The target is a GIY-YIG nuclease family protein from Ruminococcus, possibly a single domain of it: MAYYIYVLRCKGDTLYTGITPDLRRRMRQHCGQLAGGAKYTHSHKPEALLRVWETVDHTAAARFECAFKQLTRIQKEQLLQIPEQWDAFLSLDAEPAAYAPIETLPLADYLRKSTPKKSD

The starting antibody Fv, with heavy and light chains each numbered sequentially, is: VH: QVQLVESGGGVVQPGRSLRLSCAASGFTLKKHTMHWVRQTPDRGLEWVAIINSLFDTQFYADSVKGRFTISRDNYKNTLYLQMNSLRAEDTAVYFCARGDFKEAGALIMEYWGQGTLVTVSS VL: DIQMTQSPSTLSASVGDRVTITCRASQSVNSFLAWYQQKPGKAPKLLIYKASTLHTGVPSRFSGSGSGTEFTLTISGLQPDDFVTYYCLQLNNLPTFGQGTKVEIK

This is the structural model for those sequences.
């Protein structure tokens, strides 16, 4: 089962990095549509989904997340602009194919639409 | 054709201010990370400031932090360097340069202007 | 900040010579190292990026090597136009240049 590393831009021009096996469910949690969101994103609302990488499992995702979090802000910004070059930024003992950037849809595309209930 | 043209250099006294301009043509300035770099004969090239395309965040060399401000006007397609509290060591030729992130390892300054001279002296 | 120490500061050589310029970083810059050439009165010109990738239009007598903290620029068979100044630049963090190497005719 695939695992994902994602980076959100949040209120206050901040970055939040996380991992999940289910990107759609996790985005809904961060945006308050499902229970289980992060404490940080509760007080710093997500504004955009910036980048997502796919990998094979939780352990691989956690390694990438840990390494990404150790980067300085300017290094994070550089990697986010050229996500396929992650191996130039991160010293992971892994082949370049171990982490694949995937198409990042607008954050709203991961969320449920509100449908008004009709009471006729 | 990508072109960058600096202007606004001149002779100023220490403690005064000066604003440099970098007019960009052949590309949209907002879509690219931009730098200011300065040069003296004795110190060579010194990076000064960056403005990031993704977030409009700015970073500065320690030697200018708190005194210089990088900014851009996307309507005029022009990059600026506001230089306050100028010192003699700020005397240099100032270049603007465009960063390019689309190629492998392309965190580089590929396109440069020809520079504008700033002289800070009494 | 990452400090770049470039050596030598000045290098004397003859047309046809092979020369090597070295840059050392105070901490790892991975492969985020570029080499620039600068002729007097002109803006710097990119030669090599990502430590060893030759920029489009640059003659093959230029080559780069290294990773992490130690990098070299090699010019094999110096030409008259090569007697100018060279700089390394790291872009792994806030950009920093080496001090430069002036290549002079012997």

All structures and binding effects here are predictions drawn from modelled interfaces, not measurements.

Round 1 tests heavy F59→L, and predicted affinity decreases sharply. In the starting design, this CDR-H2 ring rests against the target's helical residues R73, I74 and E77. The leucine variant cannot be placed reliably on the target, so its contacts are unknown, though a smaller side chain may cover that surface less well. Heavy F59 stays.

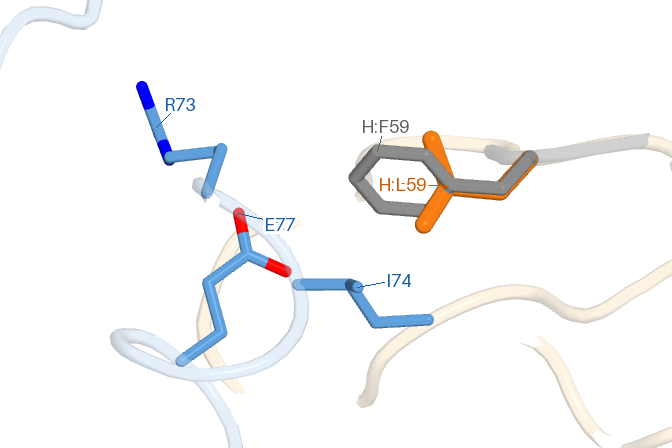
Heavy F59→L, overlaid on the earlier pose near target R73, I74 and E77, with the old side chain gray, the new one orange and target residues blue. Dashes in these pictures mark polar contacts in a single prediction; the text counts only contacts that most of the models share.

Round 2 pairs heavy S53→F with light S31→L, leaving predicted binding essentially unchanged. Heavy position 53 trades a hydrogen bond to target Q81 for packing against the same residue, while neighbouring heavy N52 stops packing against target E77. Light position 31 has no lasting contact in either form. Neither substitution is kept.

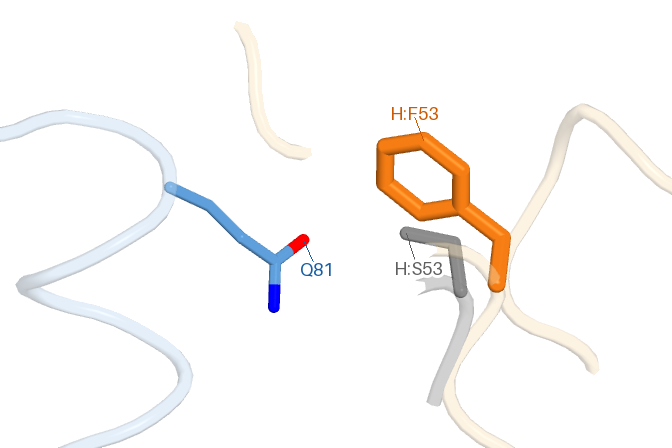
Heavy S53→F beside target Q81.

With heavy T33→D and heavy N52→T in round 3, predicted binding is greatly improved. Heavy T33 in CDR-H1 only grazes target Q81, whereas aspartate hydrogen-bonds to it, a natural pairing of carboxylate and amide. Heavy T52 preserves the asparagine's hydrogen bond and packing with target E77. Heavy F101 gains contact with target Q78, although heavy F55, T57 and L107 each give up some packing. The new bond is a plausible cause, but the substitutions are not tested separately. Both enter the working design.

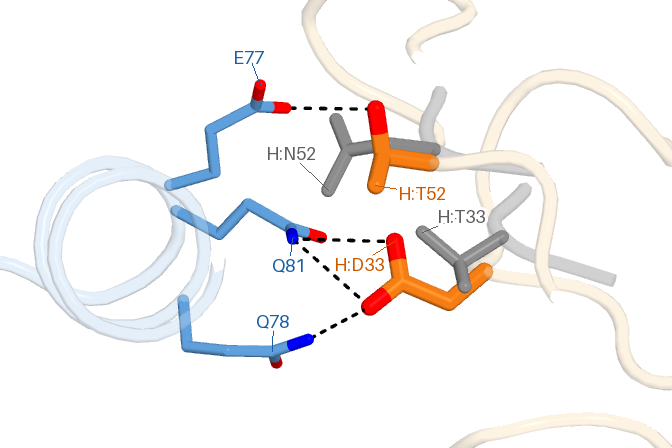
Heavy T33→D and N52→T with target E77, Q78 and Q81.

Round 4 makes heavy F101→Y, and predicted affinity holds steady. Either ring at this CDR-H3 position lies against target Q78, Q81 and I82. Tyrosine adds a hydrogen bond to Q81, but such a bond may only repay the cost of taking its partners out of water. The working design keeps phenylalanine.

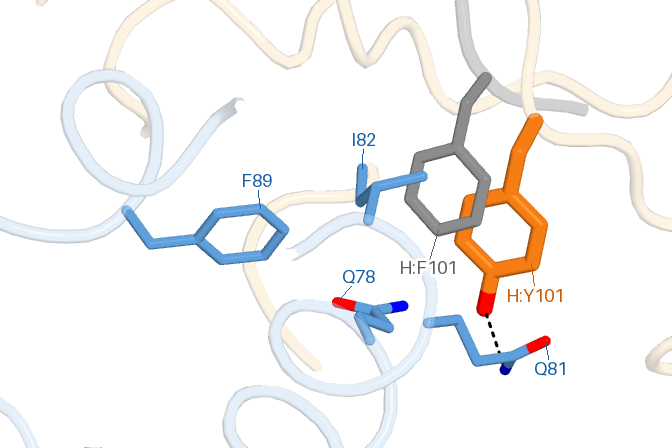
Heavy F101→Y among target Q78, Q81, I82 and F89.

In round 5, heavy D33→I comes with heavy L54→M, and predicted binding is reduced. Methionine meets target L80 and Q81 just as leucine does, but isoleucine cannot make the aspartate's hydrogen bond and hardly reaches Q81. Heavy I50 also loses contact with target I74. This fits a preference for a polar partner at heavy position 33, without ruling out a cost from methionine. Both are dropped.

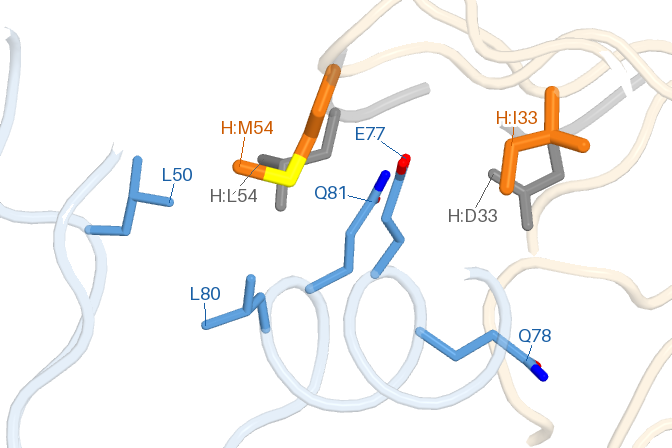
Heavy D33→I and L54→M near target Q78, L80 and Q81.

Light F32→Y is the substitution in round 6, where predicted affinity decreases steeply. The CDR-L1 phenylalanine sits against target A88 and F89, a nonpolar patch on a helix. Tyrosine hydrogen-bonds to the backbone of A88 but loses that packing. Accommodating the hydroxyl seems to cost more than the bond returns, and light F32 remains.

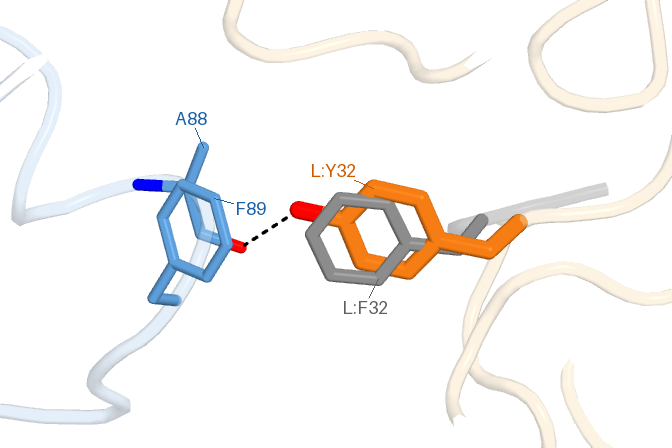
Light F32→Y beside target A88 and F89.

Round 7 introduces heavy F55→L, and predicted affinity increases. In the working design, the CDR-H2 ring contacts target R9, L15 and L50 on the strands, along with helical E77. Leucine keeps all but L15. Elsewhere, heavy T57 gains a hydrogen bond to target R73 and light N93 packs against target T72, while heavy S53 loses its bond to target Q81. The smaller hydrophobic side chain may let the loop settle more comfortably. It is carried forward.

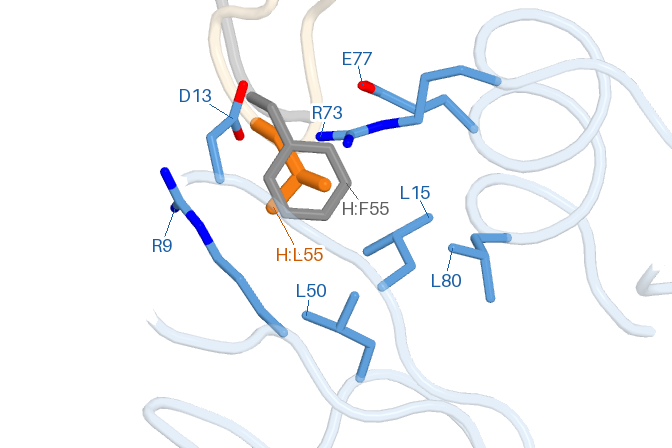
Heavy F55→L with target R9, L15, L50 and E77.

After heavy F101→P in round 8, predicted binding is about the same. Proline retains contact with target I82 but not Q78 or Q81. Heavy S53 recovers its bond to Q81, and light N93 stops packing against target T72. The ring's contacts with the glutamines appear dispensable, or else are compensated. Proline is not adopted.

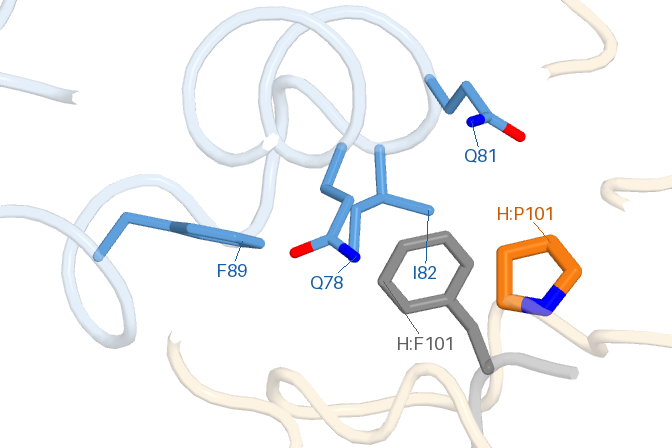
Heavy F101→P near target Q78, Q81 and I82.

Round 9 tries light N92→G, with no real change in predicted affinity. This CDR-L3 residue hydrogen-bonds to target Q75 through its backbone, which glycine does equally well, so the side chain probably matters little. Heavy I50 loses contact with target I74 at no evident cost. Light N92 is retained.

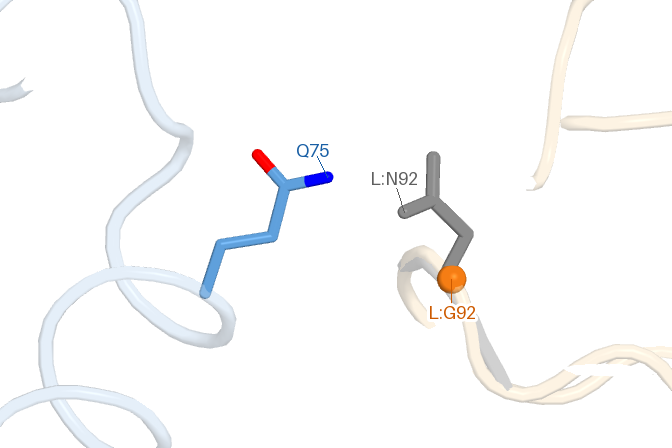
Light N92→G beside target Q75.

Round 10 combines heavy K31→D, S53→A and L107→I, and predicted binding is improved. Heavy position 31 makes no persistent contact before or after, and heavy position 53 only brushes target Q81 in both forms. The visible difference is in CDR-H3, where heavy I107 keeps the leucine's packing against target Q78 and also reaches target F89. Its branching may suit that aromatic neighbour, but the charge reversal or the alanine could contribute as well. All three join the working design.

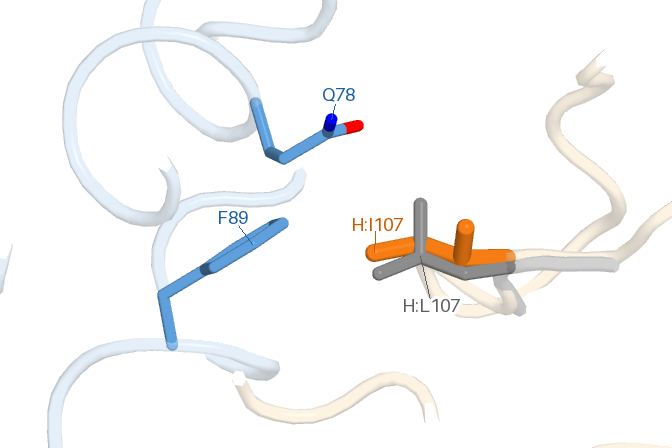
Heavy L107→I with target Q78 and F89.

Heavy F59→W and heavy F101→W make up round 11, and predicted binding is strongly reduced. Heavy W59 still lies against target R73 and I74. Heavy W101 still meets target Q78, Q81 and I82, even adding a hydrogen bond to Q78. Only the bond from light N93 to target T72 disappears, so the contacts scarcely explain so large a loss. One or both bulky rings may fit with strain. The phenylalanines stay.

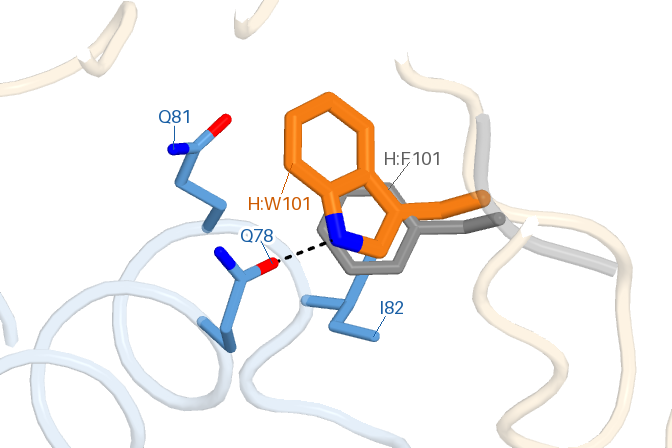
Heavy F101→W against target Q78, Q81 and I82.

For round 12, the substitutions are heavy F59→L, F101→Y and G105→K, and predicted affinity decreases. Heavy L59 holds target I74 but lets go of R73, while heavy Y101 packs as phenylalanine does. Heavy K105 loses the glycine's backbone hydrogen bond to target Q85 and only skims I82 and Q85. Some packing appears elsewhere, but heavy D33 and L54 lose their hold on target Q81, and heavy I107 leaves target F89. Earlier rounds make the leucine a likelier culprit than the tyrosine, and the lysine may add to the loss. None is kept.

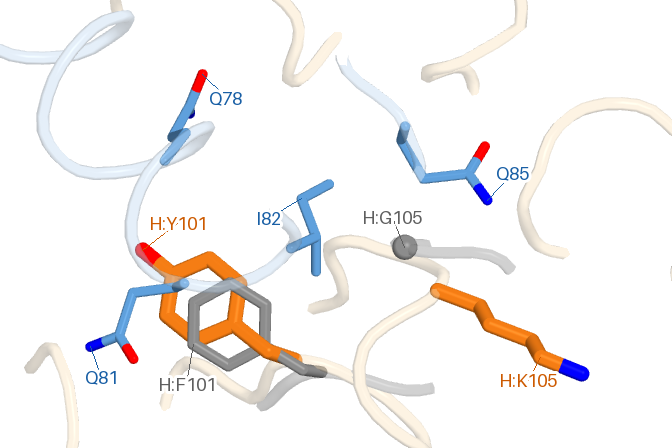
Heavy F101→Y and G105→K near target Q78, Q81, I82 and Q85, with the old binder overlaid on the new pose.

Round 13 makes heavy A104→G, and predicted binding is effectively unchanged. Both residues sit at the fringe of target Q85 and A88, so removing the methyl group takes little from the interface. The working design keeps alanine.

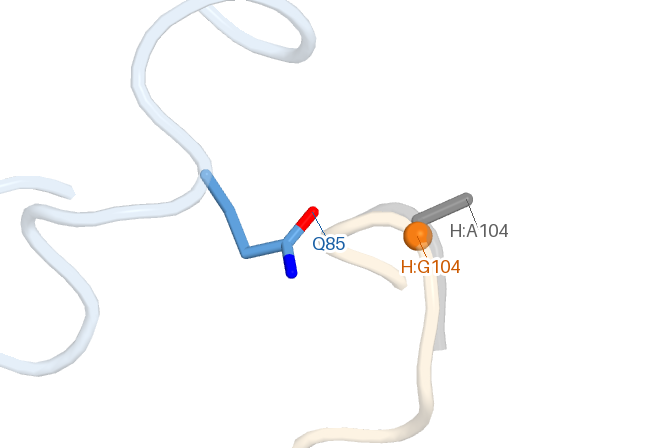
Heavy A104→G near target Q85.

With light F32→L in round 14, predicted affinity stays level. Leucine packs against target F89 but no longer A88. Light N30 picks up a hydrogen bond to the A88 backbone, and light N92 and N93 add contacts with target Q75, perhaps offsetting the loss. Set beside the tyrosine result, this suggests that nonpolar contact with F89 matters more than aromaticity. Light F32 is left in place.

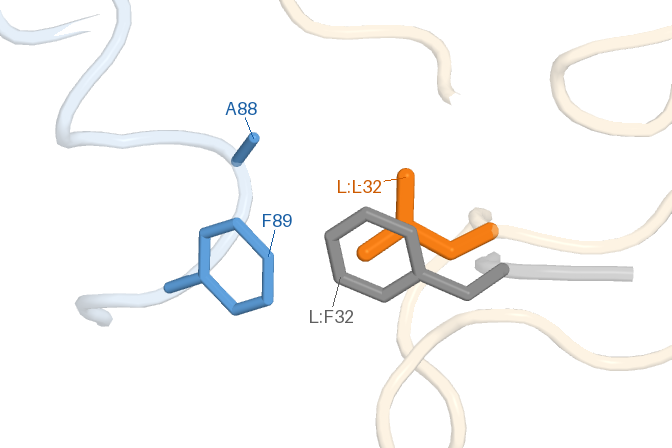
Light F32→L beside target A88 and F89.

Round 15 brings together heavy T57→N, F59→Y and A104→Y, and predicted affinity decreases substantially. Heavy T57 hydrogen-bonds to both target R73 and E77, whereas asparagine bonds to and packs against E77 alone. Heavy Y59 keeps the ring's packing and adds a bond to E77, and heavy Y104 makes a backbone bond to target Q85. Losing the link to R73 or crowding polar groups around E77 could be responsible, but no single cause is isolated. All are discarded.

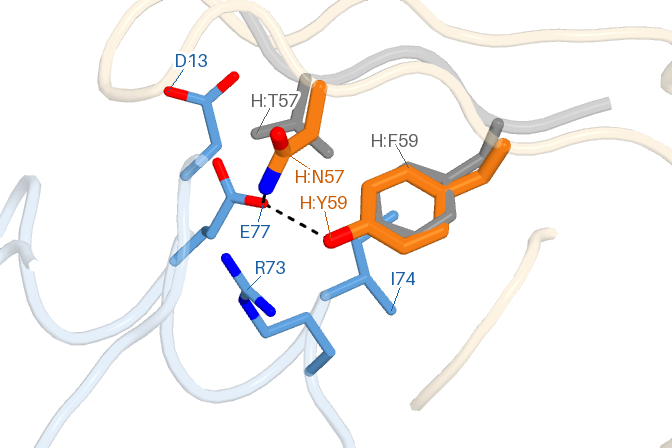
Heavy T57→N and F59→Y around target R73, I74 and E77.

In round 16, heavy L54→Q accompanies light F32→Y, and predicted binding is greatly reduced. Heavy L54 packs against target L80 and Q81, but glutamine finds no stable partner. Light Y32 again swaps nonpolar packing for a bond to the backbone of target A88. Heavy I107 loses target F89, while heavy A104 gains a backbone bond to target Q85. Since the tyrosine alone causes a large predicted loss in round 6, the glutamine's share is uncertain. Neither is carried forward.

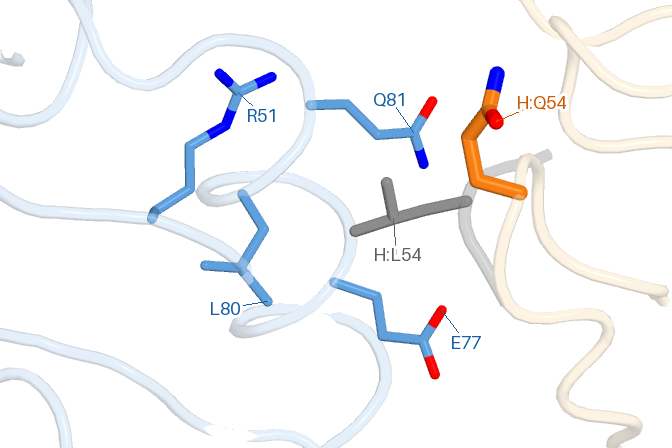
Heavy L54→Q near target L80 and Q81.

The best design overall is the one from round 10, with heavy K31→D, T33→D, N52→T, S53→A, F55→L and L107→I and the original light chain. Its interface is modelled with confidence, and its predicted binding is greatly improved over the start: VH: QVQLVESGGGVVQPGRSLRLSCAASGFTLKDHDMHWVRQTPDRGLEWVAIITALLDTQFYADSVKGRFTISRDNYKNTLYLQMNSLRAEDTAVYFCARGDFKEAGAIIMEYWGQGTLVTVSS VL: DIQMTQSPSTLSASVGDRVTITCRASQSVNSFLAWYQQKPGKAPKLLIYKASTLHTGVPSRFSGSGSGTEFTLTISGLQPDDFVTYYCLQLNNLPTFGQGTKVEIK

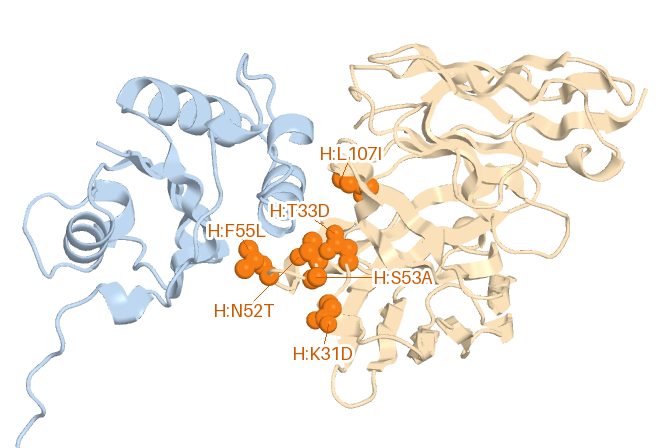
The final complex, with the target pale blue, the binder pale orange and side chains that differ from the start shown as orange spheres.

On this target, the predictions favor a binder that pairs short polar side chains with medium-sized hydrophobic ones along the helix from R73 to Q81. In the best design, heavy D33 hydrogen-bonds to target Q78 and Q81, heavy T52 to E77, and heavy T57 to both R73 and E77. Heavy F59 covers target R73 and I74, and every variant replacing it has reduced predicted binding, though only leucine is tested alone. Heavy L54 lies against target L80 and Q81, and leucine is preferred to phenylalanine at heavy position 55, facing target R9, L50 and E77.

Target F89 appears to want nonpolar partners, supplied by heavy I107 and by phenylalanine or leucine at light position 32. Light N93 and L94 hold target T72 and I74, and the backbones of heavy G105 and light N92 bond to target Q85 and Q75. Heavy position 101 tolerates tyrosine or proline, and heavy 104 and light 92 tolerate glycine, all without predicted gain. The predictions argue against tyrosine at light 32, leucine at heavy 59, tryptophans at heavy 59 and 101 together, and giving up nonpolar packing merely to add a hydrogen bond.